# Editing a nanobody against DivK

Our target is DivK, a bacterial polar-differentiation response regulator: MAMPARILLVEHNPYNLELLSTLLEKEGYLTLGVTTLEAFDQALANAPIIHLALVDIDGFDRGIWLRCEALHARGIPLLVIAPGTSLAGRGESYRYGARGVLIKPLVTREVVTAIASLLEGSA

Our starting binder is a nanobody of 118 residues: QVQLQESGGGLVQAGGSLRLSCAASGSTISSNHSGWYRQAPGKEREFVAAIIRSGRTNYADSVKGRFTISRDNAKNTVYLQMNSLKPEDTAVYYCAVLEATGPAPEYWGQGTQVTVSS

Co-folded model of the target and the binder:
């Protein structure tokens, strides 16, 4: 079995961050969670390897997109989680380099399948 | 300041066993992901075993059934039990702590040599 993938989880709500972390850890991923744009910036500066980022845009201001650009510039695959009412968030996600968009409410199988697909494609 | 200290390496005959320990300070093992990696001369560092925050374990195919990762949260220590050792297990073994929340860098120990002779 190859090295477990390291997934950056960006989620404003700490309770939701814990739920996502638990979900992905059950699948064998090594999660790294951040709840603020400042922590997001520091994770990018300090973590040597991130294989995929899962970014929930809900609860962040427009500065979230600058960080998504930084992920894209580093070649890190980006999945965006967006509220179901945000058609604009979907369009912005692809403009800033997202490789997929997941719409709330999240379905476990869809999250896991999307992550696995992108990690396979980056190889 | 996170520091990781590996111990338990050494010279052992093929078929033998060793137990590696990684004592951590400045980071709580039970709140983070931990793992063991190894690097043989002239080769890239490779994954051996991980124990994630929840306690779930993962192993490289080359060590499954022979190696067991565990932890003792009270001692803040991660272990690698290595059984049925083979010469191809010869490497420097590194402990790593991968913090689960930001702004978390990765931390690595200095490594401990394991040499398996025929």
């Amino acid at each position: 079995m190859a090295m477990p993938a390291r997934i950056l989880l960006v989620e404003h709500n700490p309770y939701n961050l814990e739920l996502l972390s638990t979900l992905l850890e059950k699948e064998g991923y090594l999660t790294l969670g951040v709840t603020t744009l400042e922590a997001f910036d520091q994770a990018l500066a300090n973590a040597p390897i991130i294989h995929l980022a899962l970014v929930d845009i809900d609860g962040f201001d427009r500065g979230i997109w600058l960080r998504c650009e930084a992920l894209h510039a580093r070649g890190i695959p980006l999945l965006v989680i967006a509220p179901g009412t945000s058609l604009a968030g979907r369009g912005e996600s692809y403009r800033y380099g997202a490789r997929g968009v997941l719409i709330k409410p999240l379905v476990t199988r869809e999250v896991v399948t999307a992550i696995a697909s992108l990690l396979e494609g980056s190889a | 300041q996170v520091q990781l200290q590996e111990s338990g390496g050494g010279l052992v005959q093929a078929g033998g066993s060793l137990r590696l320990s990684c004592a951590a300070s400045g980071s709580t093992i039970s709140s983070n992901h931990s793992g063991w990696y190894r690097q043989a001369p002239g080769k890239e560092r490779e994954f051996v075993a991980a124990i994630i925050r929840s306690g779930r374990t993962n192993y490289a195919d080359s060590v499954k059934g022979r190696f067991t990762i565990s932890r003792d949260n009270a001692k803040n220590t991660v272990y690698l039990q290595m059984n049925s050792l083979k010469p191809e297990d010869t490497a420097v073994y590194y402990c790593a702590v991968l913090e689960a929340t930001g702004p978390a860098p990765e931390y690595w120990g200095q490594g401990t040599q394991v040499t398996v002779s025929s």

The site we will look at on DivK includes a helix bearing Glu18 and Glu25, strands bearing Arg6 and Leu30 through Val34, a second helix around Gln42, and the N-terminal loop around Pro4.

All structures and binding changes here come from computation, and none has been checked by experiment. Numbering is sequential along each chain rather than by an antibody scheme. Each mutant is made from the best design so far, which we call the baseline.

## Gly102→Ile

We begin in the binder's CDR3 loop with Gly102→Ile. The starting design has no reliable placement on DivK, so we cannot say what its residues touch. The predicted effect is unfavorable for binding. The mutant cannot be placed reliably either, and we keep glycine.

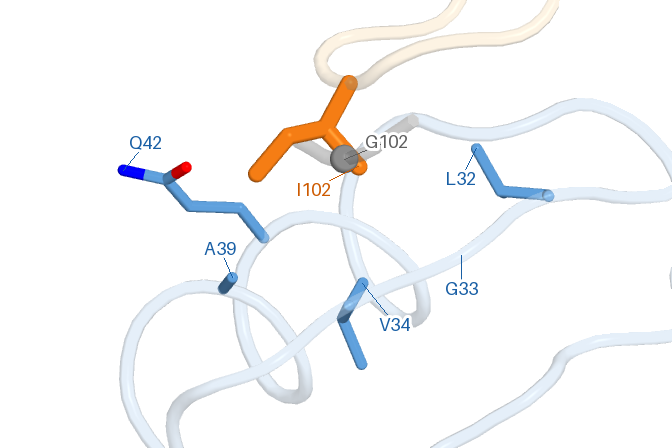
Gly102→Ile near target Leu32, Gly33, Val34, Ala39 and Gln42, with the old side chain gray, the new one orange and the target's residues blue. Only one of the repeated predictions is pictured each time, with dashes for its possible hydrogen bonds; the text counts only contacts that most of the models share.

## His33→Met

In CDR1, His33→Met trades a polar ring for a flexible, nonpolar chain. Compared with the baseline, this binder shows a predicted loss of affinity. Its position remains uncertain, so contacts offer no explanation.

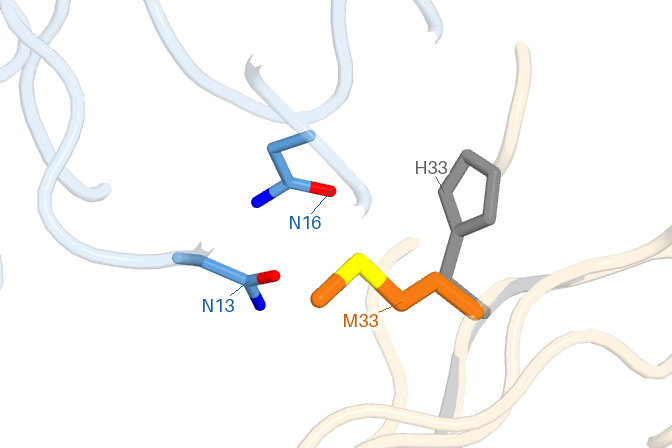
His33→Met near target Asn13 and Asn16, with the old binder laid onto the new pose.

## Ala50→Met, Ile52→Tyr and Glu106→Val

Next, Ala50→Met and Ile52→Tyr enlarge two CDR2 residues, while Glu106→Val removes a CDR3 charge. Here is the call: predicted binding is down. Without a trustworthy interface, we cannot single out a cause.

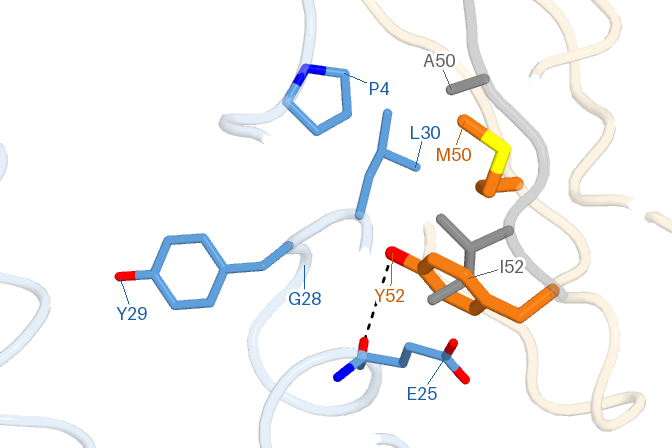
Ile52→Tyr and Ala50→Met near target Pro4, Glu25, Gly28, Tyr29 and Leu30.

## Ile52→Thr, Arg53→Asn and Gly102→Val

Ile52→Thr and Arg53→Asn put small polar residues into CDR2, alongside Gly102→Val in CDR3. Together they decrease the binder's predicted affinity. We still have no dependable picture of the complex.

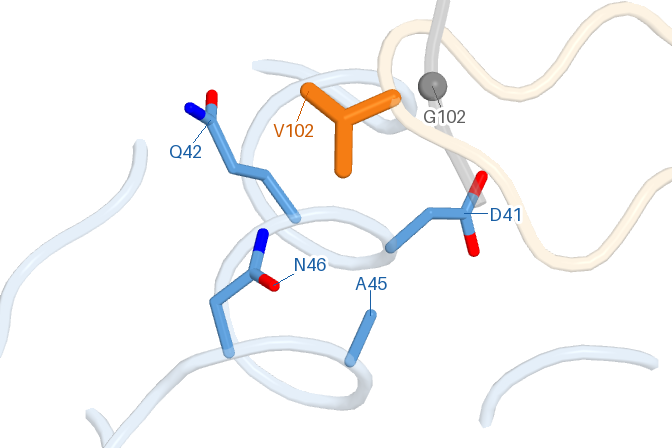
Gly102→Val near target Asp41, Gln42, Ala45 and Asn46, with the old binder laid onto the new pose.

## Arg53→Tyr, Leu98→Tyr and Ala104→Pro

Arg53→Tyr and Leu98→Tyr add aromatic rings to CDR2 and CDR3, and Ala104→Pro restricts the CDR3 backbone. The computed effect on binding is unfavorable, and the binding mode stays unresolved.

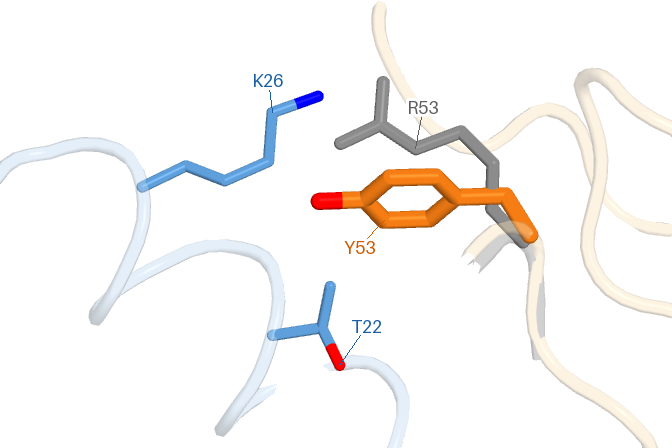
Arg53→Tyr near target Thr22 and Lys26, with the old binder laid onto the new pose.

## Leu98→Phe, Ala100→Leu and Glu106→Ala

Leu98→Phe, Ala100→Leu and Glu106→Ala make CDR3 greasier. Against the baseline, this mutant shows a loss of modelled affinity. The added hydrophobicity does not settle it onto any clear site.

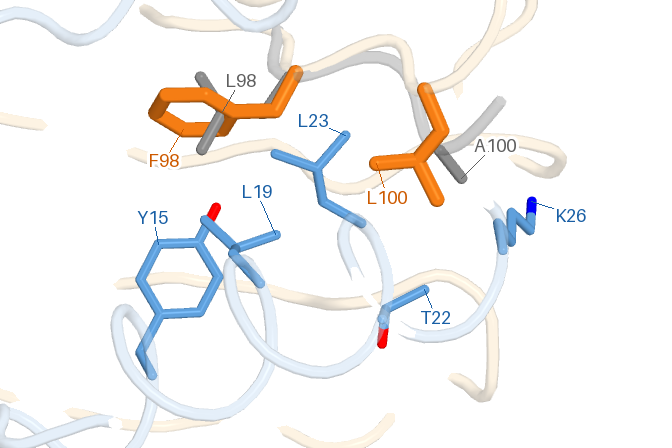
Ala100→Leu and Leu98→Phe near target Tyr15, Leu19, Thr22, Leu23 and Lys26, with the old binder laid onto the new pose.

## Arg53→Glu, Tyr59→Phe and Pro103→Val

In CDR2, Arg53→Glu reverses a charge and Tyr59→Phe removes a hydroxyl, while Pro103→Val loosens CDR3. The call is that predicted binding goes down, again without interpretable contacts. The starting design remains our baseline.

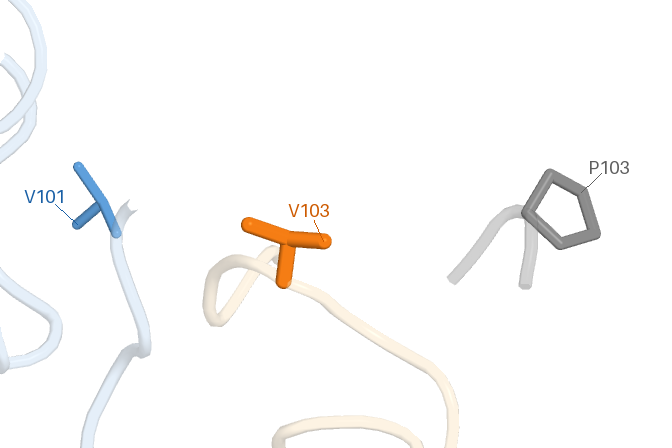
Pro103→Val near target Val101, with the old binder laid onto the new pose.

## Thr101→Arg, Pro103→Asp and Pro105→Gly

Thr101→Arg, Pro103→Asp and Pro105→Gly give CDR3 two charges and remove two prolines. The predicted effect is strongly favorable for binding, and this mutant becomes the baseline.

Now we have an interface to read. Binder Arg101 forms a salt bridge with target Glu18, hydrogen-bonds to Ser21, and lies against Leu17 and Gly33. Binder Asp103 rests on target Gln42 and hydrogen-bonds through its backbone to Asn46, which binder Gly105 just grazes. Charge pairing may anchor a loop that is now freer to fit, but we cannot divide the credit among these edits.

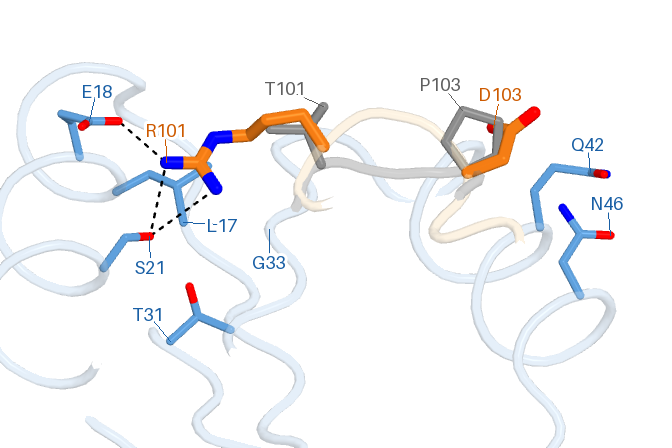
Thr101→Arg and Pro103→Asp near target Leu17, Glu18, Ser21, Gly33, Gln42 and Asn46.

## Gly102→Val

Gly102→Val alters a binder residue that only brushes target Gly33, Val34 and Ala39. The edit decreases predicted affinity, so glycine stays. Valine makes the same faint contacts, and binder Asp103 even gains a hydrogen bond to target Asn46. The contacts do not explain the loss; perhaps the loop needs glycine's backbone freedom.

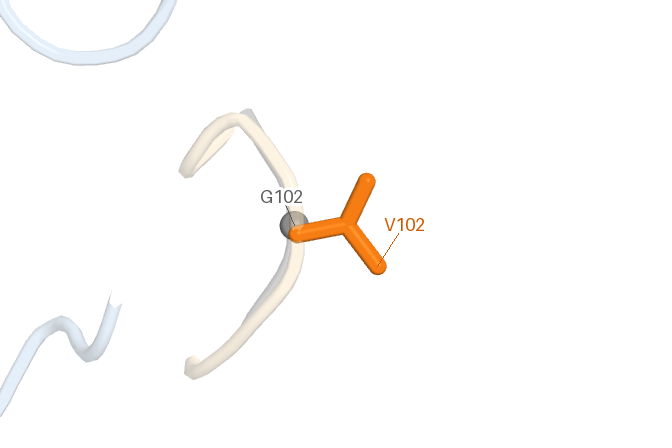
Gly102→Val, with no target residue close enough to be drawn.

## Arg101→Trp

Arg101→Trp puts a large ring in place of the side chain that reaches target Glu18 and Ser21. The modelled effect on binding is unfavorable, and we keep arginine.

Tryptophan lies against target Pro14, Leu17 and Glu18, but the salt bridge and the Ser21 hydrogen bond disappear. Elsewhere, binder Gly102 gains a backbone hydrogen bond with target Gly33, and binder Tyr37 loses contact with target Met3. Nonpolar contact probably cannot make up for the lost charge pair.

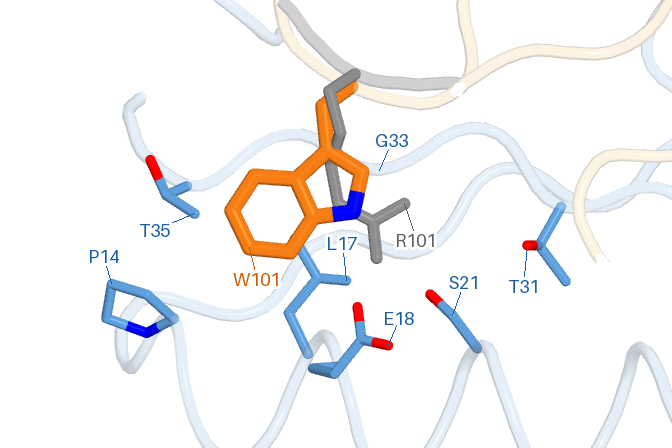
Arg101→Trp near target Pro14, Leu17, Glu18, Ser21 and Gly33.

## Ala100→Gln, Asp103→Ile and Glu106→Leu

Binder Ala100 pairs its backbone with target Gly33, binder Asp103 meets target Gln42 and Asn46, and binder Glu106 forms a salt bridge with target Arg6. Here is the call for Ala100→Gln, Asp103→Ile and Glu106→Leu: predicted binding is sharply down, and the baseline stands.

The binder no longer has a well-defined seat. Losing the salt bridge or crowding the backbone pairing could each contribute.

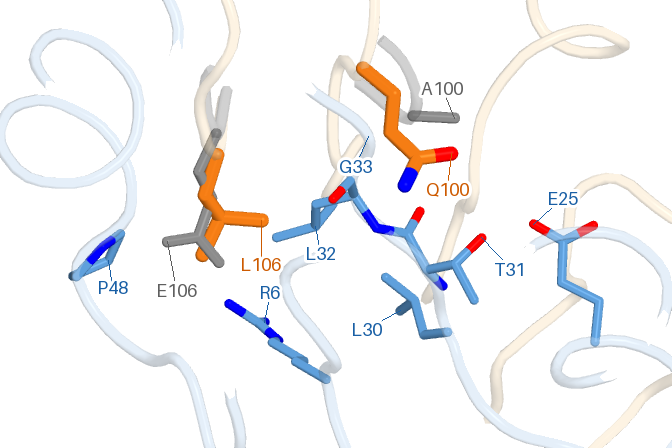
Ala100→Gln and Glu106→Leu near target Arg6, Leu32, Gly33 and Pro48, with the mutant laid onto the earlier pose.

## Ser54→Asn, Asn58→Trp and Tyr59→Ala

In CDR2, Ser54 skims target Glu25, Asn58 rests on target Pro4, and Tyr59 just reaches target Met1. The edits Ser54→Asn, Asn58→Trp and Tyr59→Ala increase the binder's predicted affinity, and all three carry forward.

Binder Asn54 now sits against target Glu25 and hydrogen-bonds to its backbone. Binder Trp58 spreads across target Met1, Pro4 and Gly28, while binder Ala59 remains peripheral. A broad ring suits the shallow surface that proline and glycine offer, so both burial and the new hydrogen bond may help, though neither is tested alone.

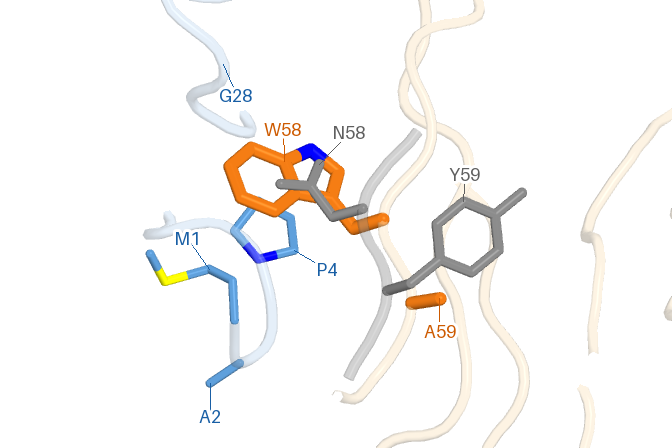
Asn58→Trp and Tyr59→Ala near target Met1, Ala2, Pro4 and Gly28.

## Ile52→Leu, Asp103→Pro and Ala104→Gly

Ile52→Leu alters a contact with target Glu25 and Leu30, Asp103→Pro one with Gln42 and Asn46, and Ala104→Gly one with Leu32 and Ala43. Compared with the baseline, this mutant shows a predicted loss of affinity, and we set it aside.

Binder Leu52 and Pro103 keep the old contacts and add target Gly28 and a backbone bond with Ala43, respectively. Binder Gly104, however, makes only glancing contact. Other packing shifts, and hydrogen bonds from binder Tyr37 to target Arg6 and binder Asn54 to target Glu25 are lost. Those losses and the missing alanine methyl may outweigh the gains.

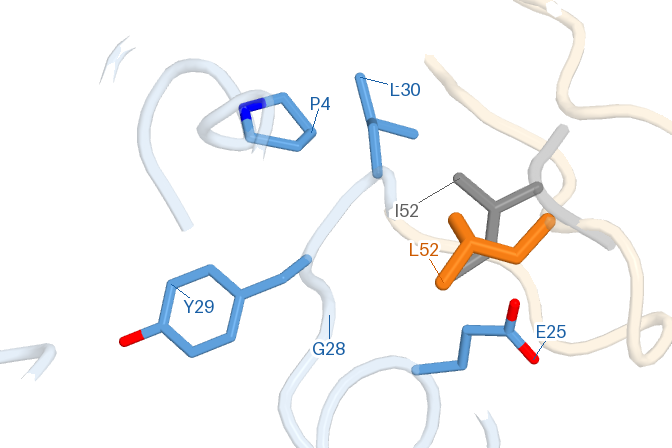
Ile52→Leu near target Pro4, Glu25, Gly28, Tyr29 and Leu30.

## Ile52→Ala, Gly102→Val and Glu106→Ile

Ile52→Ala shortens the side chain on target Glu25 and Leu30, Gly102→Val adds bulk near target Gly33, and Glu106→Ile replaces the partner of target Arg6. The predicted effect is strongly unfavorable for binding, so the baseline holds.

The complex becomes uncertain again. Valine at 102 is already disfavored alone, and lost packing and charge pairing plausibly add to the cost.

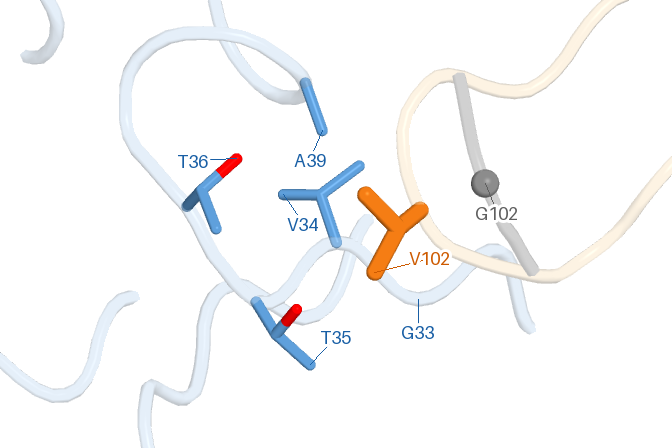
Gly102→Val near target Gly33, Val34, Thr35, Thr36 and Ala39, with the mutant laid onto the earlier pose.

## His33→Ser, Arg101→Tyr and Asp103→Gln

Binder His33 lies on target Leu30 and hydrogen-bonds to the Thr31 backbone, while binder Arg101 and Asp103 engage the two helices. For His33→Ser, Arg101→Tyr and Asp103→Gln, the call is that computed binding falls steeply. We keep none of them.

No dependable placement survives, perhaps because several attachment points change at once, including the charge facing target Glu18.

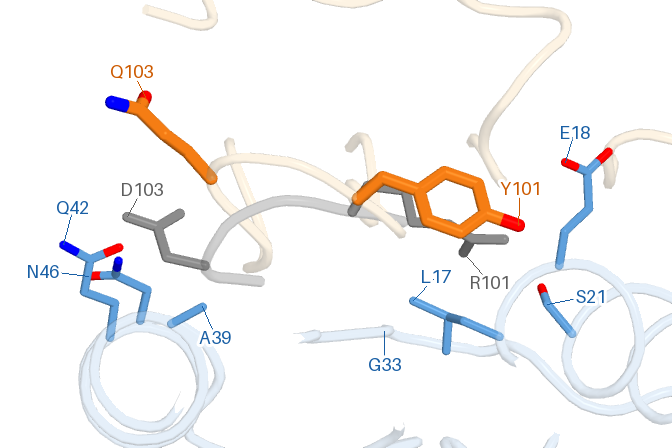
Arg101→Tyr and Asp103→Gln near target Leu17, Glu18, Ser21, Gln42 and Asn46, with the mutant laid onto the earlier pose.

## Arg101→Lys

Arg101→Lys offers a different positive side chain where arginine meets target Leu17, Glu18 and Ser21. This edit leaves predicted affinity about the same, and arginine stays in the baseline.

Lysine keeps the salt bridge but gives up the other contacts, while binder Gly102 gains a backbone bond with target Gly33. The tryptophan mutant gains that bond too and still fares worse, which suggests that charge matters most here.

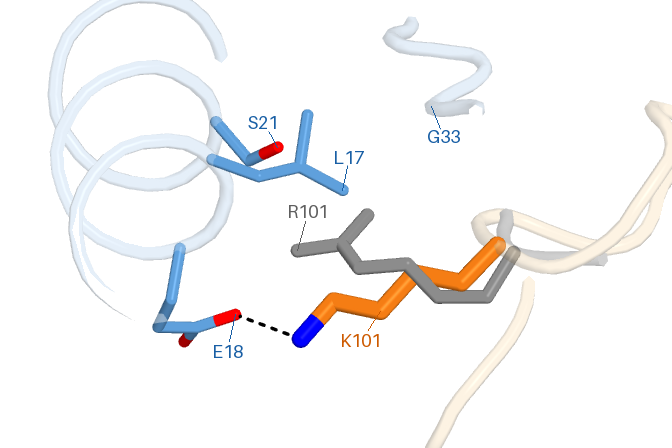
Arg101→Lys near target Leu17, Glu18, Ser21 and Gly33.

## Leu98→Phe

Leu98→Phe changes a CDR3 residue nestled against target Arg6, Leu30 and Leu32. The predicted effect is favorable for binding, and we have a new baseline.

Phenylalanine keeps target Arg6 and Leu30 but leaves Leu32, and binder Ile52 picks up target Pro4 and Gly28. A flat ring may fit better against arginine and leucine, subtly reseating the binder. Notice that we saw this edit in a losing mutant earlier, with two other edits and no established interface.

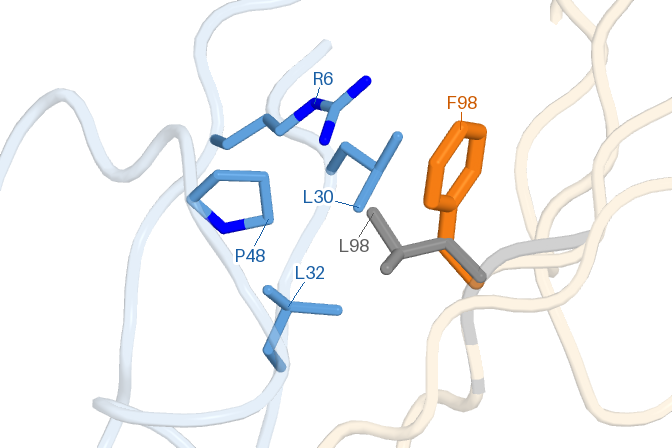
Leu98→Phe near target Arg6, Leu30, Leu32 and Pro48.

## Ala59→Glu

Ala59→Glu adds a charge where CDR2 lightly brushes target Ala2. Compared with the baseline, this binder shows essentially no change in predicted affinity, so alanine stays. Glutamate makes the same slight contact, probably because this position sits at the rim.

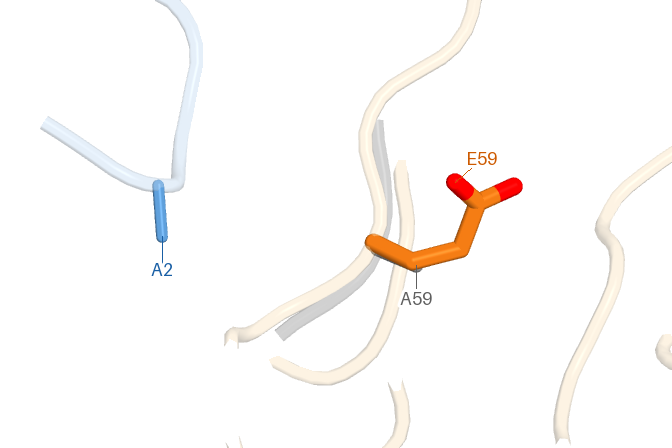
Ala59→Glu near target Ala2.

## What DivK wants from a binder

The best design overall is: QVQLQESGGGLVQAGGSLRLSCAASGSTISSNHSGWYRQAPGKEREFVAAIIRNGRTWAADSVKGRFTISRDNAKNTVYLQMNSLKPEDTAVYYCAVFEARGDAGEYWGQGTQVTVSS

It carries Ser54→Asn, Asn58→Trp, Tyr59→Ala, Leu98→Phe, Thr101→Arg, Pro103→Asp and Pro105→Gly. It is predicted to bind far better than the start, with a confidently modelled interface.

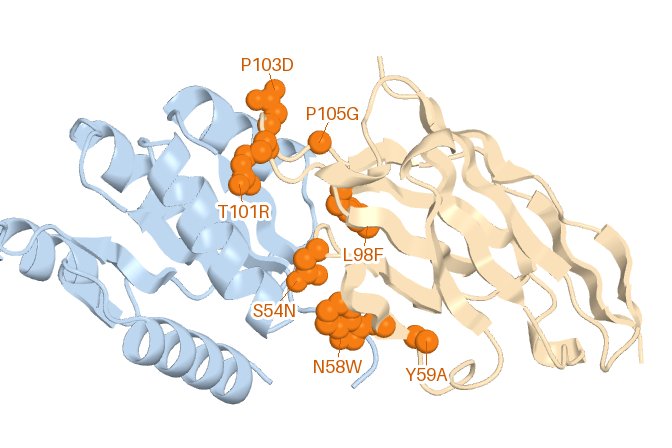
The whole final complex, with the target pale blue, the binder pale orange and the side chains that differ from the start as orange spheres.

In CDR3, the predictions favor a positive residue at 101, arginine or lysine, facing target Glu18. They also favor glycine at 102, and phenylalanine at 98 against target Arg6 and Leu30. Single edits support each of these choices.

Grouped edits give more tentative support to small residues at binder positions 100, 104 and 105, aspartate at 103, and glutamate at 106 opposite target Arg6. In the other loops, they favor binder His33 and Ile52 over target Leu30, binder Asn54 beside target Glu25, and binder Trp58 over target Pro4 and Gly28. The final model also pairs binder Arg53 with target Glu18 and Glu25, while binder position 59 tolerates alanine or glutamate.

The predictions discourage trading salt bridges for hydrophobic bulk, putting branched residues at 102, and replacing several anchoring residues at once. They favor a binder that covers the nonpolar patch around target Pro4, Leu30 and Leu32 and matches the charges on either side.